Designing a minibinder against a bacterial ACT domain-containing protein

The target is a bacterial ACT domain-containing protein, possibly just one domain of it. The site combines a helix, several strands and their connecting loops, with both hydrophobic and polar side chains.

Target sequence: MKLKQIVISIENSPTRLYNVIKAMGDAGINLRALNLVDTGAFGQLRLLVSDTAKARRILMEMSIPAFVNEVVATEIPDEPGSLANVMLPLLKAGIRIEFMYAYIGSSAGSAVMIFCFSDNDRAIEVLKENGIRILDATIFDIRE

Starting binder, 88 residues: GLSESELEEMGEKLAEELIENFGFDEDDEEIELKFTRKALKMFIYTYLKEKRPDASKEETKKVTDAFIKFLKELAEKNPNIKFILLAD

The predicted pose of the binder on its target:
Amino acid sequence: MKLKQIVISIENSPTRLYNVIKAMGDAGINLRALNLVDTGAFGQLRLLVSDTAKARRILMEMSIPAFVNEVVATEIPDEPGSLANVMLPLLKAGIRIEFMYAYIGSSAGSAVMIFCFSDNDRAIEVLKENGIRILDATIFDIRE
Amino acid sequence: GLSESELEEMGEKLAEELIENFGFDEDDEEIELKFTRKALKMFIYTYLKEKRPDASKEETKKVTDAFIKFLKELAEKNPNIKFILLAD
């Protein structure tokens, strides 16, 4: 029920970011979700892609070391207050959101959010107990 | 905080994970790993920030040094792996 997210660090350079994005597209890799965070000294790029192993090999060939961690994708109604309704049971269970970002794509009546929790396995249990749908790699057509 | 041996093991594990991407399921594939020390430091810092946010600057350096040491050792043992530490 967890997805593999690629994480890289890039120098603050528009050219470096562009070259990474172009290389993914040239290799036929779709970007399912991404998040770029400025750490001050460099940028941290989080990528959820259609082919994780291939993307990591391309990054390595570009001399960009990458690691993979686990994230959770949830379907959230596209209505006022829905994210707060998802967050409340997690808060009551003492589970923090380490980071989150939105999935690239459209979904009629629903949004898809990517989370990393302080305890992903407990978070999955809490979300399921509260009727929140968790999406896996097959739904996203992700080759891991 | 982690002990010296735990920091070293983390560096080793990360080096192995970095290499696992390469297709040793493909015949005689040669792997060339070329990184600057700066790129490897940024990589280790980012990893530790997510896994061990309390890690000190000194602990980060120890993991980085272990990671580089182990990559060199893997390249020495495996003729299909070449590791080049580029100048910054």

All structures and binding effects here come from computation, and none has been measured. Target residues are always marked as such; all others are the binder's. Initially, the binder's first helix lies against target R56 and M60, its first strand beside target S63, and its second helix across target S9, F42, P65 and F67. Each trial edits the current lead, the best design so far, and is compared with it.

Trial 1 combines F35I, F43L and Y47W, and my guess from the prediction is that they greatly weaken binding. Strand residue F35 covers target M60 and S63 to P65, while F43 and Y47 in the second helix meet target F67. With all three rings altered, no reliable pose emerges, so no single edit can be blamed.

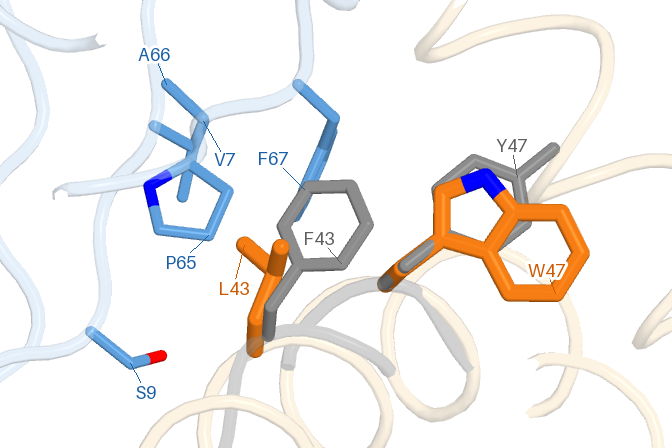
F43L and Y47W near target P65, A66 and F67, with old side chains gray, new ones orange and target residues blue. Dashes in these pictures mark polar contacts in a single prediction; the text follows the consensus of the predictions, so the two can differ.

Following F24E and K38R in trial 2, the complex shows improved predicted binding, and both edits are kept. Loop position 24 has no lasting contact either way, and R38 only grazes target E11, with which K38 forms a salt bridge. The first helix gains backbone hydrogen bonds to target R56, but the edited residues' own contacts do not explain the improvement.

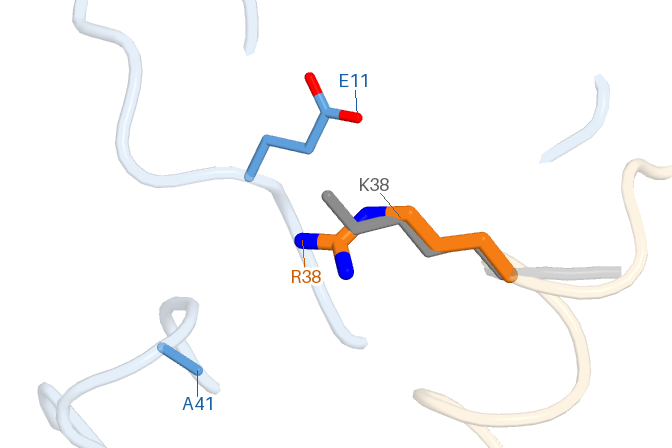
K38R with target E11 and A41.

For trial 3, the model suggests that L18I and K34F leave affinity far lower. In the lead, L18 rests on target M60 and P65, and the backbone of K34 bonds to target S63. The variant has no dependable pose. Isoleucine branches near the backbone and may fit the first helix poorly, but K34F could equally be responsible.

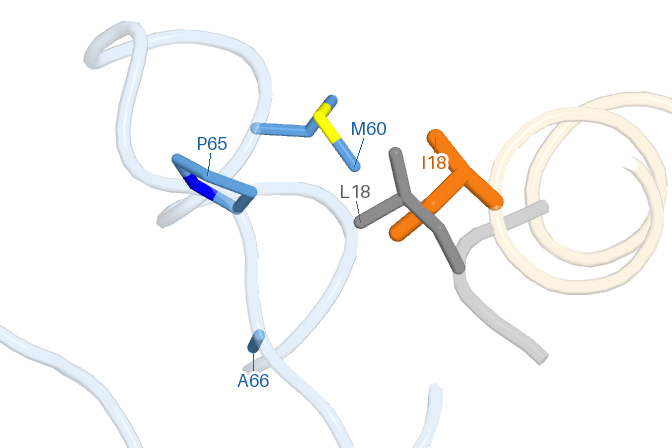
L18I with target M60, P65 and A66.

Trial 4 is T46S, and the computed call is no real difference, so T46 stays. Serine keeps this second-helix position's hydrogen bond to target S9 and its contact with target F67, while losing target Q44. The hydroxyl probably matters more than the methyl group.

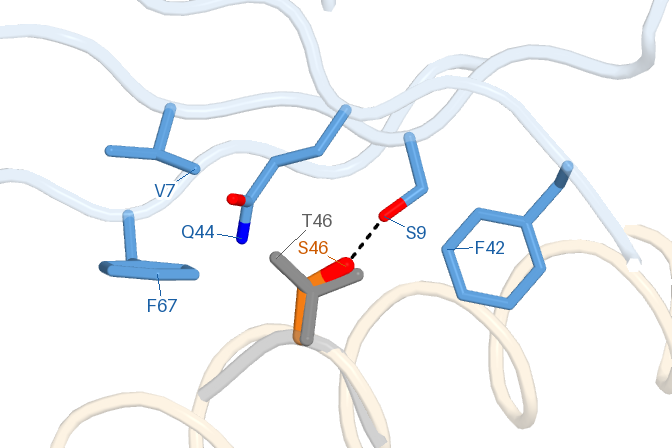
T46S with target S9, Q44 and F67.

For the E20W, F35M and M42H variant of trial 5, we'd expect weaker binding than the current lead's. W20 loses the backbone bond to target R56, and M35 retains only target P65 from the ring's broad footprint. H42 still meets target S9 and F42, so the other two edits are likelier culprits.

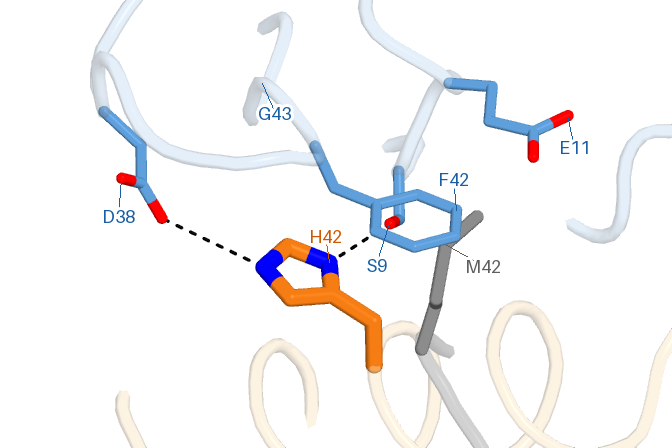
M42H with target S9, E11 and F42.

Trial 6 pairs F22W with F35R, which I expect to weaken binding severely. Both phenylalanines lie on target M60, and without them the model cannot place the binder with confidence. Extra bulk at 22 or a charge against this largely hydrophobic patch could be the cause.

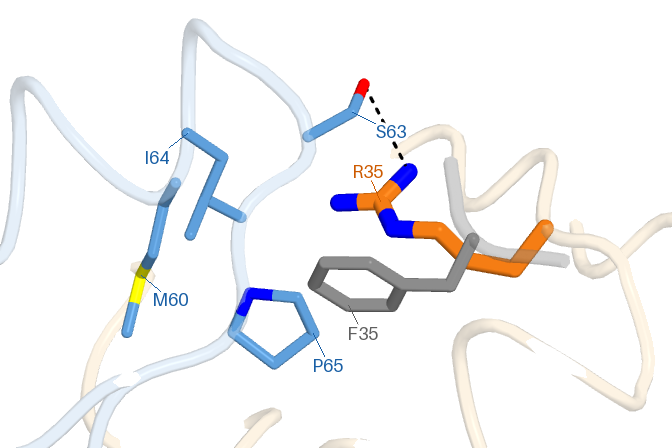
F35R with target M60, S63, I64 and P65.

After M42T and Y47A in trial 7, the modelled complex shows impaired binding. T42 still touches target S9 and F42 but loses the backbone hydrogen bond to the former. A47 still meets target F67, though a methyl group presumably covers it less well than a ring.

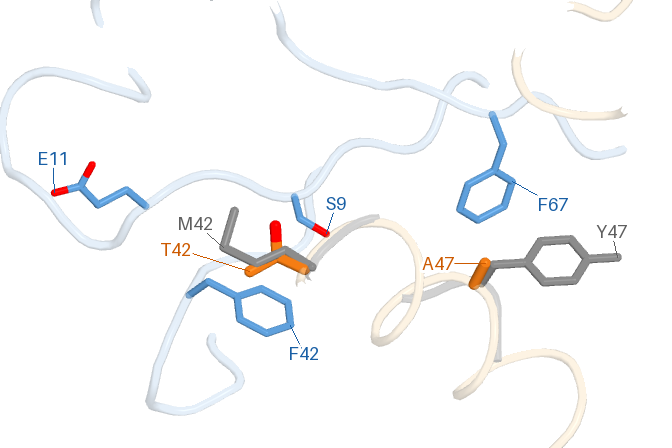
M42T and Y47A with target S9, F42 and F67.

In trial 8, the model puts affinity higher with E17N and N21F, and both first-helix edits join the lead. N21 hardly reaches target R56, whereas F21 nestles among target I6, R56, L59 and A66 to V68. N17 trades a backbone bond to target R56 for contact with target F67. The pose shifts, bringing F22 onto target L59 and A66. Filling a hydrophobic hollow is the likely gain, although the edits are not separated.

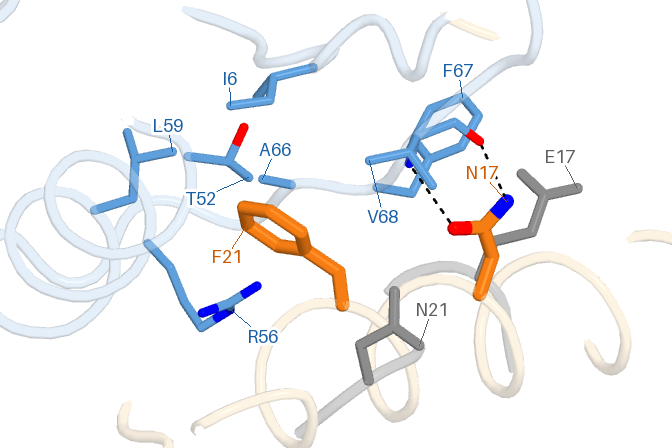
N21F and E17N, with the old binder laid onto the new pose, near target I6, R56, L59 and F67.

Trial 9, Y45H, is called about even by the prediction and is not adopted. Y45, in the second helix, bonds to the backbone of target T39 and leans on target F42, while histidine merely brushes both. These contacts appear dispensable.

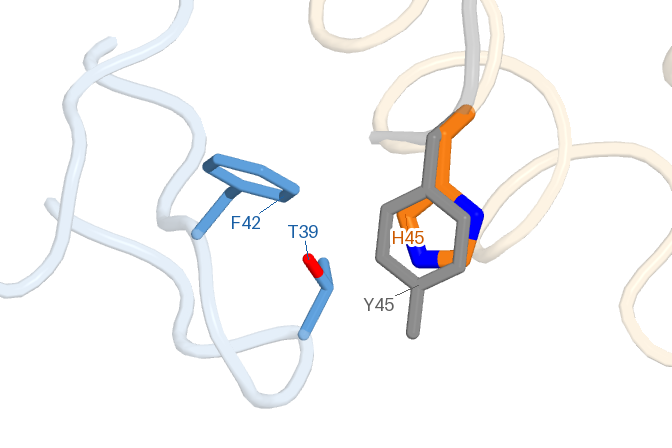
Y45H with target T39 and F42.

With F43L alone in trial 10, we'd expect stronger binding, and the edit is carried forward. Leucine keeps target P65, A66 and F67 and adds target I8, while M42 regains its backbone bond to target S9. A smaller, more flexible side chain may let the helix settle against the target strand. An edit from a losing combination can thus help alone, although the lead has also changed since trial 1.

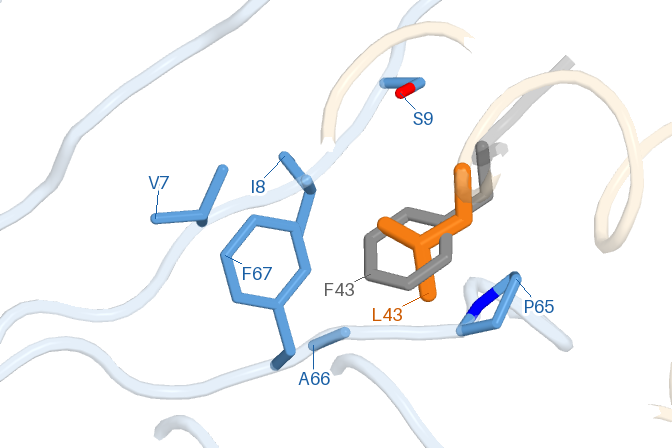
F43L with target I8, P65, A66 and F67.

For trial 11, my reading of the prediction is that R38K and Y47F leave binding essentially unchanged, and the lead stands. By now R38 forms a salt bridge with target E11, and lysine does likewise. Either ring at 47 lies on target F67, so the tyrosine hydroxyl seems unnecessary.

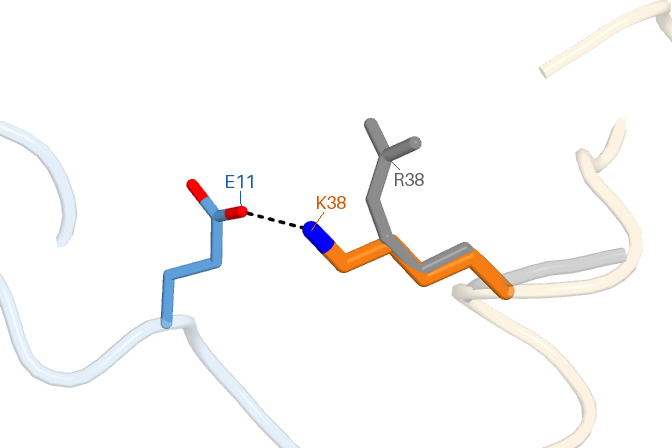
R38K with target E11.

Following F22V, E24Y and L86S in trial 12, predicted binding is badly impaired. V22 keeps only target M60, giving up target R56, L59, P65 and A66. E24 has acquired salt bridges with target K4 and R56, which neutral tyrosine cannot make. Loop residue L86 has only a glancing contact to lose, so the first two edits probably dominate.

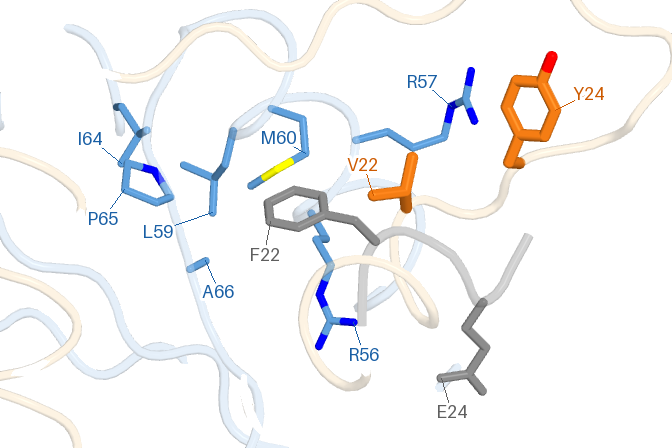
F22V and E24Y with target R56, L59, M60 and P65.

The model suggests that L18H and F21G, in trial 13, leave affinity much lower. H18 keeps target P65 and gains other contacts, but glycine vacates the hollow that F21 fills, and F22 slips off target L59 and P65. Glycine also tends to destabilize helices, which may add to the cost.

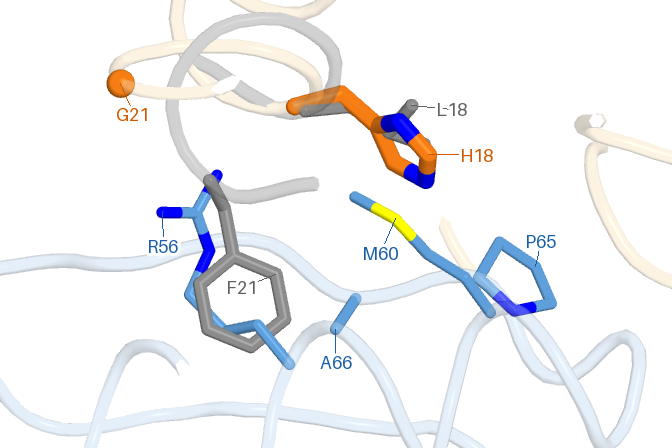
F21G and L18H, with the old binder laid onto the new pose, near target R56, M60, P65 and A66.

Trial 14 brings F22I and F35L, and the computed call is far worse. I22 makes no persistent contact, L35 trades target I64 for target M60, and F21 loses target I6 and L59. Hydrophobicity alone seems insufficient: the ring at 22 may also help seat its neighbor.

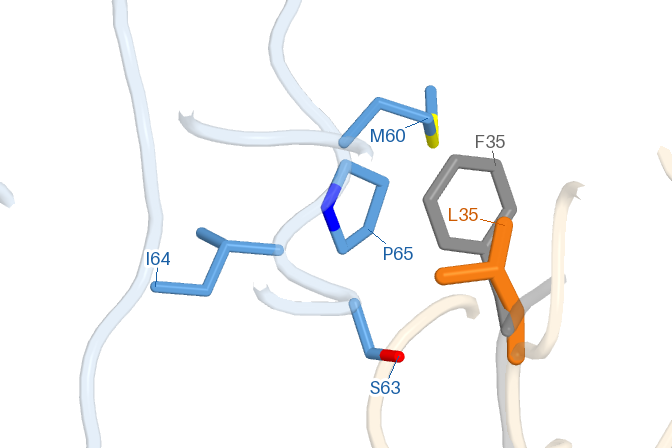
F35L with target M60, S63, I64 and P65.

For I31V and F35Y in trial 15, expected binding is on par with the current lead's, and neither is retained. Both strand positions keep their partners, V31 on target M60 and Y35 on target S63, I64 and P65. Tyrosine preserves the flat ring, which plausibly explains the tolerance.

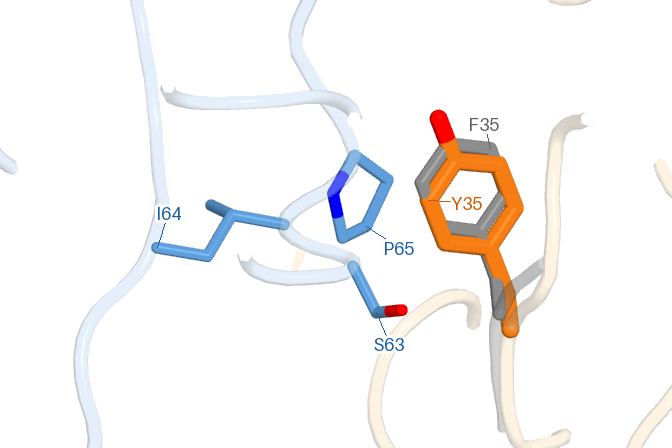
F35Y with target S63, I64 and P65.

Trial 16 makes F21L and K34L, and going by the model, I'd guess binding weakens sharply. L34 keeps the backbone bond to target S63, which needs no particular side chain. L21 still meets target R56, A66 and V68 but misses target I6 and L59, suggesting that leucine is too short for this hollow.

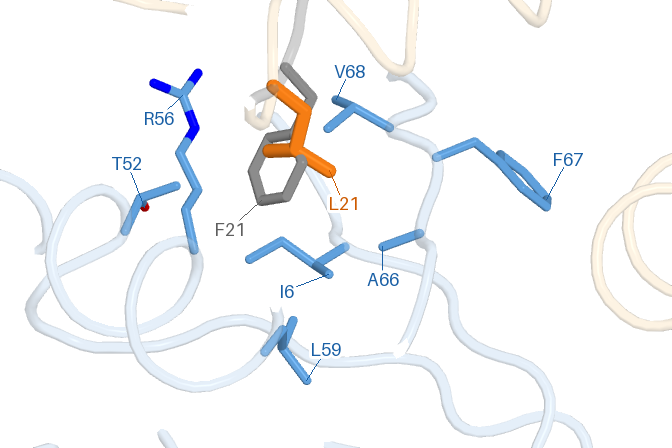
F21L with target I6, R56, L59, A66 and V68.

With E26Q, L43Q and E50R in trial 17, the complex shows improved computed binding, and all three are kept. Q43 retains leucine's contacts with target I8, P65 and F67, and adds hydrogen bonds to target S9 and the backbone of target V7. A polar group can suit an interface when it finds such partners. R50 gives up a bond to target Q44 and a salt bridge with target R46, lying on target V37 and T39 despite that nearby positive charge. Loop position 26 stays out of contact. Q43 is a plausible source of the gain, but is not tested alone.

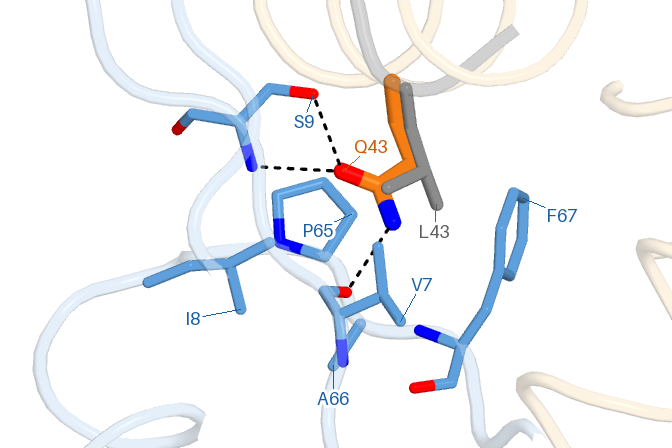
L43Q with target V7, I8, S9, P65 and F67.

In trial 18, the model suggests that F22V and Y47W lower affinity. W47 extends from target F67 to target V7, V68 and N69, but the pose shifts, V22 loses contact, and F21 leaves target I6 and L59. The larger ring apparently cannot offset the loosened first helix.

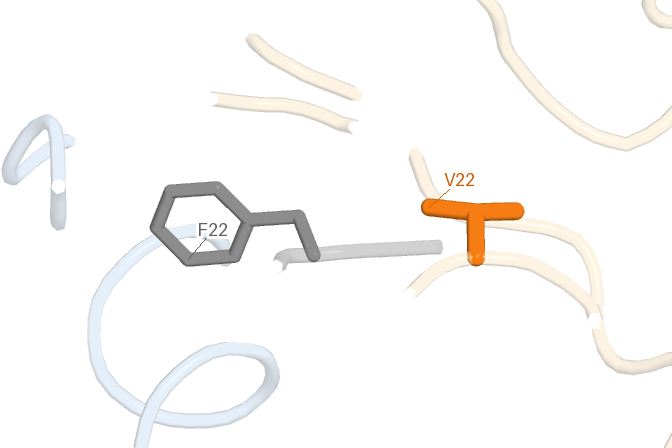
F22V, with the old binder laid onto the new pose and no target residue close enough to draw.

The best design comes from trial 17 and carries E17N, N21F, F24E, E26Q, K38R, F43Q and E50R. It is predicted to bind far better than the start, with a confidently modelled interface.

Final sequence: GLSESELEEMGEKLAENLIEFFGEDQDDEEIELKFTRRALKMQIYTYLKRKRPDASKEETKKVTDAFIKFLKELAEKNPNIKFILLAD

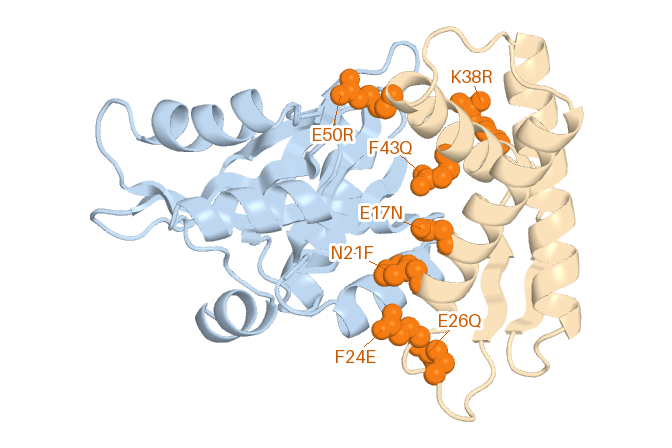
The final complex, with the target pale blue, the binder pale orange and side chains that differ from the start as orange spheres.

The predictions favor an aromatic core: phenylalanine at 21 reaching target I6 and L59, phenylalanine at 22 over target L59, M60 and P65, and phenylalanine or tyrosine at 35 on target S63 to P65. Every variant that replaces one of these rings with a non-aromatic side chain fares worse, although always alongside other edits.

Around that core, they favor an acid at 24 facing target K4 and R56, and lysine or arginine at 38 facing target E11. In the second helix, they favor methionine at 42, a small hydroxyl side chain at 46, and tyrosine or phenylalanine at 47 on target F67. Position 43 prefers something slimmer than a ring, with glutamine also able to bond to the target strand. Above all, the predictions argue against shrinking 21 or 22, even when new contacts appear elsewhere.